# Substitutions in a minibinder against an antirestriction protein

Target, an antirestriction protein from Gammaproteobacteria: MAKTNIRQQITDQFIHALEQGTRPWRCTWDQSQTFNIPVNLSTGDDYHGINVAILWAMQLDQKYSTGHWLTYRQAQKLGGQVRKDEHSTPAVFYKAIEKETDEVDADGEAVTEQIRIMRRFNVFNLDQIDGLDAPDPRPRFGFEPIEAVERIVNATGITVLHGGARACYQPNTDIITIPDRDRFSSAADYSVTVLHELAHATKTRDRCNRPKYEASVRKGAYAFEELVAEMTATYAMSALGLHGQTFEDSAGYIDYWLSILKEDQSAIFRAAAQAETAYQWLIGHLRTQETPRAA

Starting binder: MFFFFSSDSGKTAEEEVEEEFREIMEDAQEILDFMKRHGASEESLQQKRELMELMKRLYKNEDGEDFGYDFSFLYYYLLFNPF

A model of the two together, with the target as the first chain:
Amino acid sequence: MAKTNIRQQITDQFIHALEQGTRPWRCTWDQSQTFNIPVNLSTGDDYHGINVAILWAMQLDQKYSTGHWLTYRQAQKLGGQVRKDEHSTPAVFYKAIEKETDEVDADGEAVTEQIRIMRRFNVFNLDQIDGLDAPDPRPRFGFEPIEAVERIVNATGITVLHGGARACYQPNTDIITIPDRDRFSSAADYSVTVLHELAHATKTRDRCNRPKYEASVRKGAYAFEELVAEMTATYAMSALGLHGQTFEDSAGYIDYWLSILKEDQSAIFRAAAQAETAYQWLIGHLRTQETPRAA
Amino acid sequence: MFFFFSSDSGKTAEEEVEEEFREIMEDAQEILDFMKRHGASEESLQQKRELMELMKRLYKNEDGEDFGYDFSFLYYYLLFNPF
């Protein structure tokens, strides 16, 4: 019996997509309704991390009309039936379980042993299921999409200076520099660009405290951080119902990303997990700004 | 060409569910073995064994009993803080 390494299989699919010039973590660029963050219809929970990219890729490829997903059993429990001959989409679960050993390293720190569990579970889009209705659309936040981005920026307290020809986050000063707004083709393009730089800002110790990526390839740590930032920005834009193009094209990173993924079958999973954390940190500011129900 | 994770195994959806259950139970056993190697208490080990038995009951619930949750939820709980 052939042994299947689900981690490598998923990594290979991302490698294949990148070799074709496609970035699976991008939502549709359609001007109408964009892909929302995928949701489990039974639990009401958003999907997270790499599963967002996986389910978006399948939604786009199969032209599904909704971002609602269920396991086979969940569909049955709700009174629905997956149609004959429909094929599932493998979502994944990843968990590392660690335990300190009796050993110490050269720095006097306890050595840990870990096992890493990667398991697929099969889901179906609501379009594949008879007998169930899509829920009514609900606003995710109480703000207009462009306003929501401005509120996130303001709530972080990070200084944004306008001017120049480039967007960047400067870690030493905790400042974002971004071109003047009139240099952008749309407010959405400005929004995704500032969110990308905010994603870099989440790396700091007092925010998401991302560990440095230990790459064997030249410039791998920079490329990995760019992957996290790009995924973070696209997840945030999707949650807000927006899409756009950053001011600077990230296509120059594709070869570096390919090198990282070809050498490290865990890299895309770690990038997606870190992007999810950063994304949740950013959009979390919108929930804390909502007016409490008071008399 | 779009990014693509079809489970093009020639299996029915029901066969995929059965395979999924087997794989999840193998993971649960791997976690239990890891806990044993690292000296987990018998109480912790027994708690995980009981969760594994509950997952088996949920999977075999062919008569449609309502347990109030599904085994995706129990799988997450099984993996949560084994020590």

All structures and binding outcomes here were computed, and none was tested experimentally.

## Round 1: S72Q + F73E

As a result of S72Q + F73E, predicted affinity rose. Binder position 72 only grazed target Thr71 as either serine or glutamine, and position 73 had no lasting contact in either form, so neither explained the gain directly. This variant became the parent, the best design so far and the basis for further substitutions.

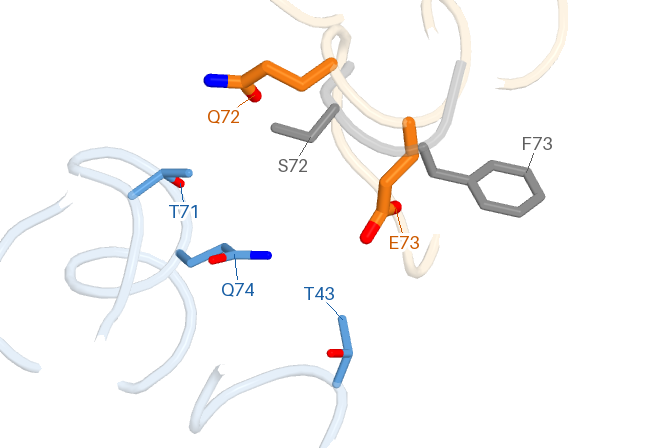
S72Q + F73E near target Thr43, Thr71 and Gln74, with old side chains gray, new ones orange and target residues blue. Only one of the repeated predictions is pictured each time, with dashes for its possible hydrogen bonds; the text goes by what most predictions agree on, which may be fewer bonds.

## Round 2: F2S + L58V

When F2S + L58V was made, modelled recognition of the target improved. Binder Phe2 had rested against target Thr22 and Leu60, whereas serine only brushed His16 and Asp61. Binder Val58 lacked the backbone hydrogen bond from Leu58 to target Arg73. These losses left the improvement unexplained, but both substitutions were carried forward.

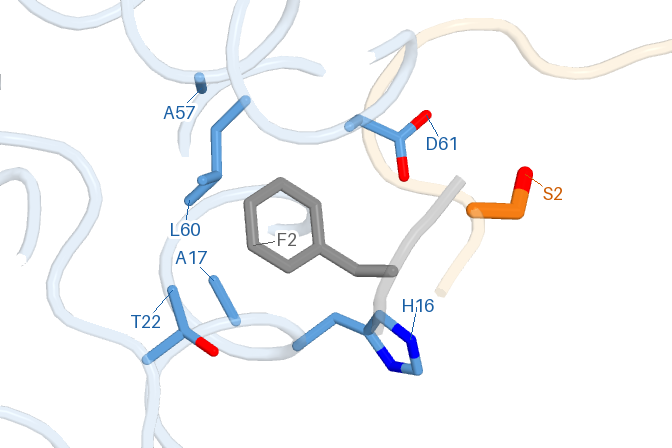
F2S with target His16, Ala17, Thr22, Ala57, Leu60 and Asp61.

## Round 3: V17D

With V17D applied, predicted binding was enhanced. In the binder's first helix, Val17 had lain against target Tyr72 and Phe124. Aspartate kept the Tyr72 contact and added a salt bridge to target Arg73, which also gained a hydrogen bond from binder Tyr59. Pairing with that positive charge probably outweighed the lost hydrophobic contact, and this became the parent.

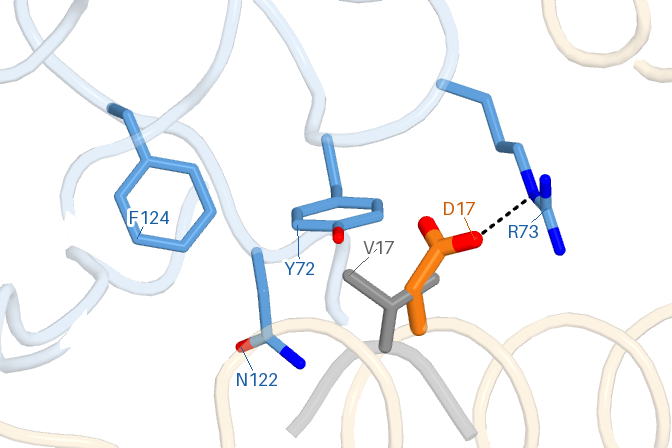
V17D with target Tyr72, Arg73, Asn122 and Phe124.

## Round 4: S6M + I31K

The binder bearing S6M + I31K was predicted to engage the target less tightly than the parent. Its Ile31, in the first helix, had touched target Ile97, but neither Lys31 nor Met6 found a stable partner. The binder shifted, and its Phe34 also left Ile97. A charge beside this hydrophobic strand was a plausible cause, though not isolated. The pair was dropped.

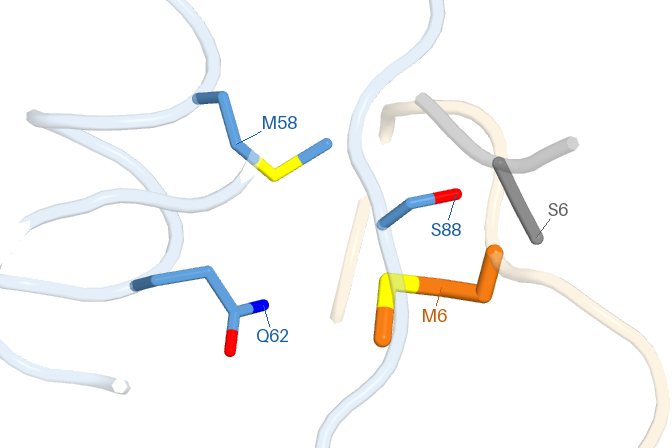
S6M with target Met58, Gln62 and Ser88.

## Round 5: F3W + Y69F

F3W + Y69F was evaluated next, and computed binding was about as tight as the parent's. In the binder's N-terminal loop, Trp3 covered much the same surface as Phe3, including target Ala17, Pro24 and Ala57. Binder Phe69 made a backbone hydrogen bond to target Lys77, which tyrosine had only skimmed. The larger ring appeared tolerated, but the parent stayed.

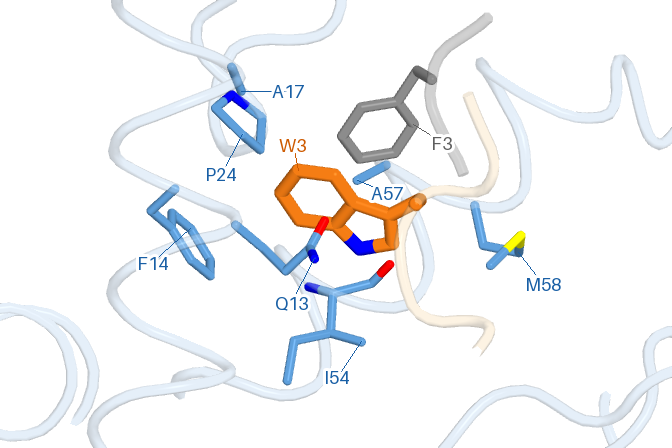
F3W, with the old binder laid onto the new pose, beside target Gln13, Phe14, Ala17, Pro24, Ile54, Ala57 and Met58.

## Round 6: E14Y + F34Y

Following E14Y + F34Y, predicted affinity fell. Binder position 14 touched target Tyr72 either way. Binder Phe34, however, had spanned target Ile97, Glu98, Lys99, Glu113, Gln114 and Ile115, and tyrosine retained only a faint touch on Lys99. Its hydroxyl may have fitted poorly against these strands. Neither substitution was kept.

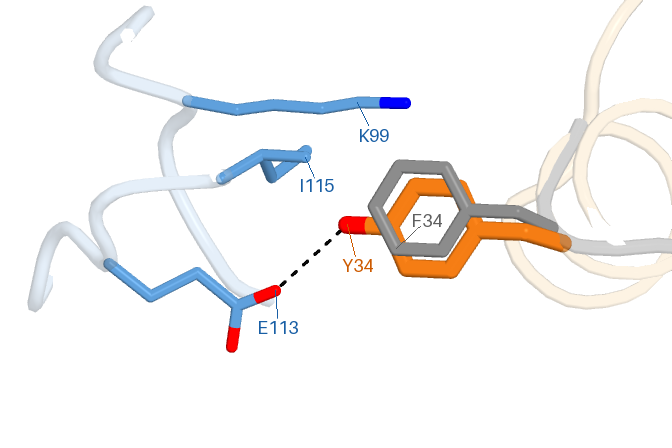
F34Y, with the old binder laid onto the new pose, beside target Lys99, Glu113 and Ile115.

## Round 7: Q72M + F80Y

After Q72M + F80Y, modelled recognition continued essentially unaltered. In the binder's third helix, Met72 had less contact with target Phe121 than glutamine had, while Tyr80 met target Phe93 and Lys95 just as phenylalanine did. This site seemed to have room for a hydroxyl. The parent was retained.

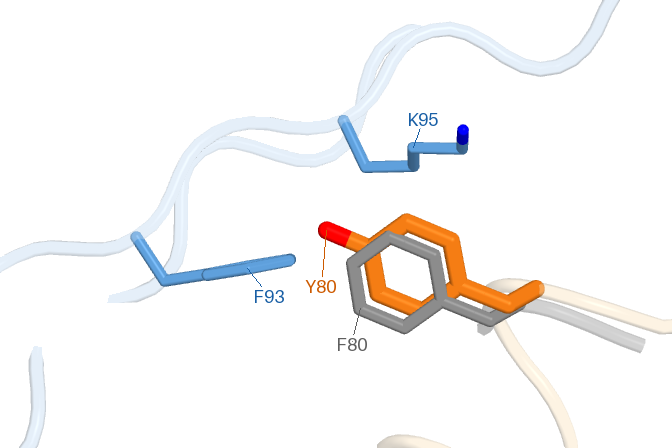
F80Y with target Phe93 and Lys95.

## Round 8: D17E + E18D

With D17E + E18D applied, predicted binding was reduced. Binder Glu17 still formed a salt bridge with target Arg73 but no longer lay against Tyr72, and binder Tyr59 lost its hydrogen bond to Arg73. Binder Asp18 lacked glutamate's slight contact with that arginine. Since both charges were preserved, side-chain length probably mattered. The pair was discarded.

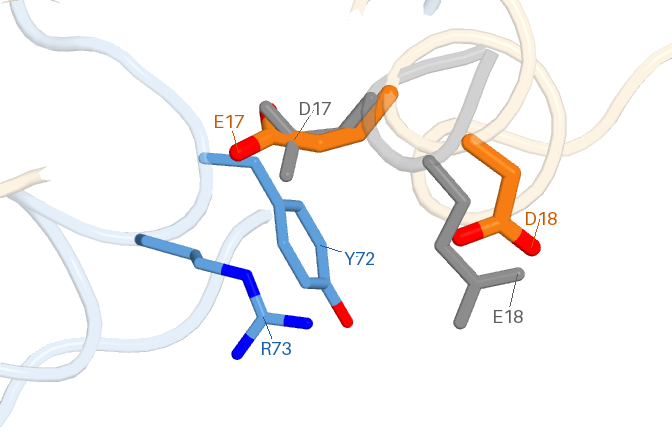
D17E + E18D with target Tyr72 and Arg73.

## Round 9: F4Y + K60N

The binder bearing F4Y + K60N engaged the target more tightly than the parent in the prediction. Its Tyr4 kept the backbone hydrogen bond to target Gln13, and its position 60 had no persistent contact before or after. The contacts offered no explanation, but this variant became the parent.

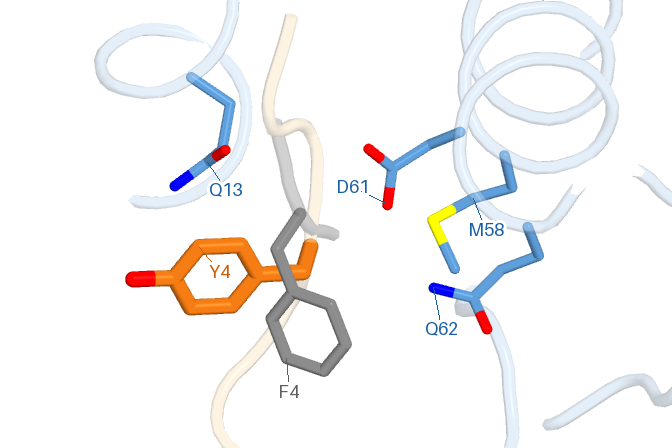
F4Y with target Gln13, Met58, Asp61 and Gln62.

## Round 10: I24D + Q72Y

I24D + Q72Y came next, giving a far looser predicted binder. Binder Ile24 had leaned on target Arg119 and Phe121, and aspartate instead formed salt bridges with Arg73 and Arg119. Binder Tyr72 also left Phe121, hydrogen bonding to target Thr71 and Arg73. The new polar contacts apparently could not make up for uncovering that aromatic ring, although either substitution could have been responsible. Both were dropped.

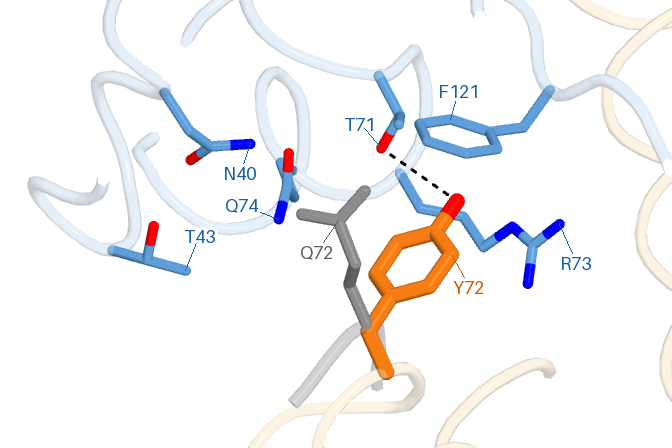
Q72Y with target Asn40, Thr43, Thr71, Arg73, Gln74 and Phe121.

## Round 11: R37Y

As a result of R37Y, computed affinity declined. Near the end of the binder's first helix, Arg37 had formed a salt bridge with target Glu113, which tyrosine scarcely reached. Losing the complementary charge was the likely cost, and arginine was kept.

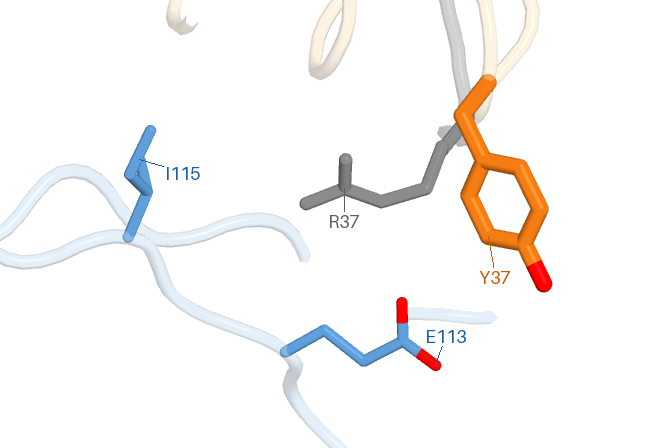
R37Y with target Glu113 and Ile115.

## Round 12: E20D

When E20D was made, predicted recognition stayed about the same. The shorter binder residue lost contact with target Phe121 but still hydrogen bonded to the backbone and side chain of Asn122, which perhaps sufficed. Binder Glu18 meanwhile replaced Asp17 in bridging to target Arg73. The parent was unchanged.

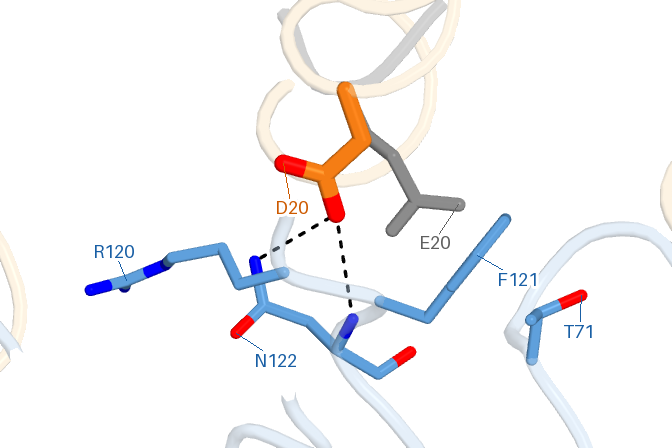
E20D with target Thr71, Arg120, Phe121 and Asn122.

## Round 13: M1L + E20R

With M1L + E20R applied, modelled binding was greatly reduced. Binder position 1 made only glancing contacts either way. Binder Arg20 lay against target Arg120, giving up Phe121 and the hydrogen bonds to Asn122, while binder Glu23 lost its salt bridge to target Arg119. Reversing a charge beside these arginines was the likelier cause, and the pair was discarded.

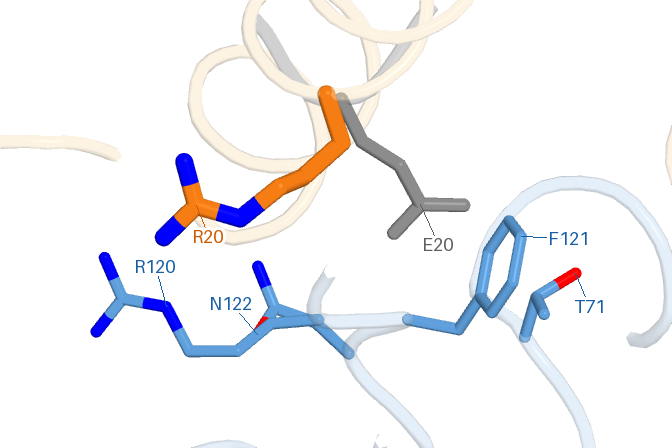
E20R with target Thr71, Arg120, Phe121 and Asn122.

## Round 14: S7G + Y59F

The binder bearing S7G + Y59F was expected to engage the target less tightly than the parent. In its second helix, Phe59 still touched target Arg73, but a backbone hydrogen bond replaced the one from tyrosine's hydroxyl. Binder Gly7 lost serine's light contact with target His87. Either the missing hydroxyl or a more flexible loop could have hurt, and neither substitution was kept.

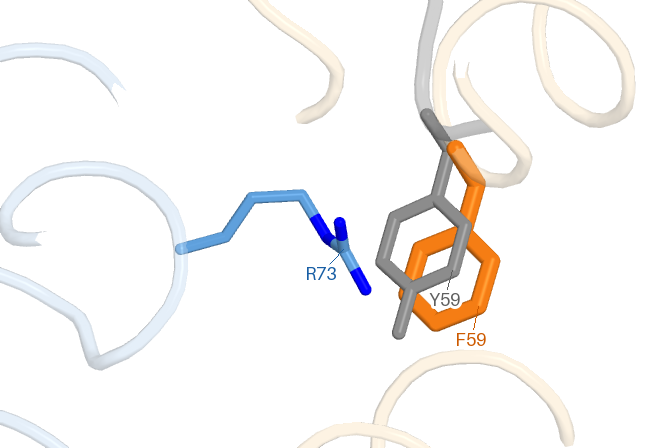
Y59F with target Arg73.

## Round 15: S9L + Y76L

S9L + Y76L was then evaluated, and the result was a tighter predicted binder. Binder Leu76 contacted target Phe93 and Phe121 as tyrosine had, and Leu9 just reached target His87. Nearby, binder Asp8 gained a salt bridge to target Arg120, and binder Thr12 and Ala13 met target Lys84 and Val82, respectively. A resettled N-terminal loop may have helped, though neither substitution could be credited alone. This became the parent.

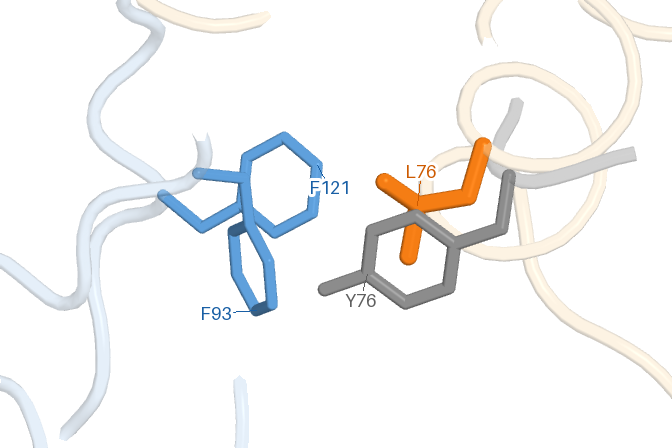
Y76L with target Phe93 and Phe121.

## Round 16: F3Y + D70T

Following F3Y + D70T, predicted affinity was neither gained nor lost. Binder Phe3 had nestled among target residues including Ile10, Phe14, Ile54 and Met58, whereas tyrosine touched only Gln62. Binder Tyr4 and Phe5 picked up target Ala17 and Phe14, respectively, possibly compensating. Binder Thr70 stayed against target Gln74 without aspartate's hydrogen bond. The parent was retained.

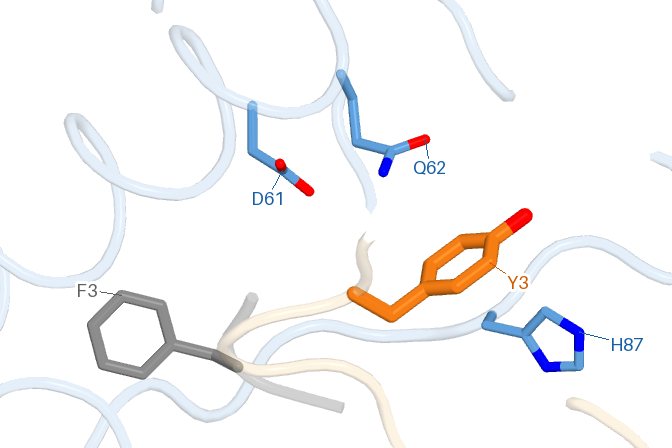
F3Y, with the old binder laid onto the new pose, beside target Asp61, Gln62 and His87.

## The final design

The best design came from round 15 and carried F2S, F4Y, S9L, V17D, L58V, K60N, S72Q, F73E and Y76L. It was predicted to bind far better than the starting design, with a confidently modelled interface.

Final binder: MSFYFSSDLGKTAEEEDEEEFREIMEDAQEILDFMKRHGASEESLQQKRELMELMKRVYNNEDGEDFGYDFQELYLYLLFNPF

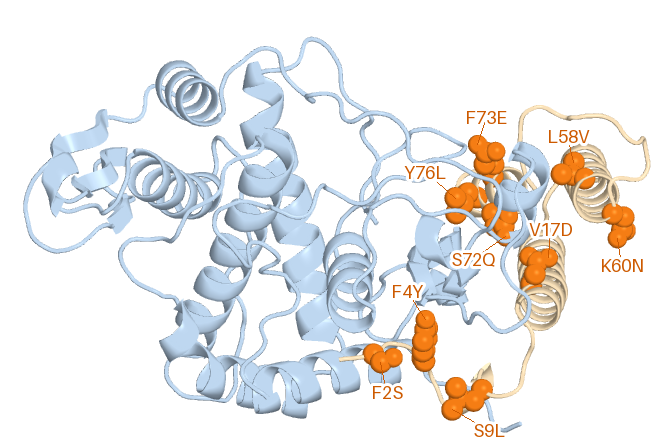
The final complex, with the target pale blue, the binder pale orange and side chains that differ from the start as orange spheres.

## What the target wants from a binder

The predictions favored acidic residues along the binder's first helix, facing the target's basic surface. Asp17, the only gain from a lone substitution, paired with target Arg73, and binder Glu23 and Asp27 paired with target Arg119. Either acid at binder position 20 served to hydrogen bond with target Asn122. Farther along, target Glu113 favored arginine over tyrosine at binder position 37.

The models also favored hydrophobic cover for the target's strands: binder Ile24 on Phe121, Ile31 and Phe34 on Ile97, and Leu76 on Phe93 and Phe121. The binder's aromatic N-terminal loop covered the target's helices around Phe14 and Ile54 and tolerated some rearrangement.

Changes to avoid, though tested only in pairs, included charges at binder positions 24 and 31, arginine at 20, tyrosine at 34, a longer acid at 17 and removal of the Tyr59 hydroxyl. Added salt bridges did not guarantee better predicted binding when hydrophobic contact was lost with them.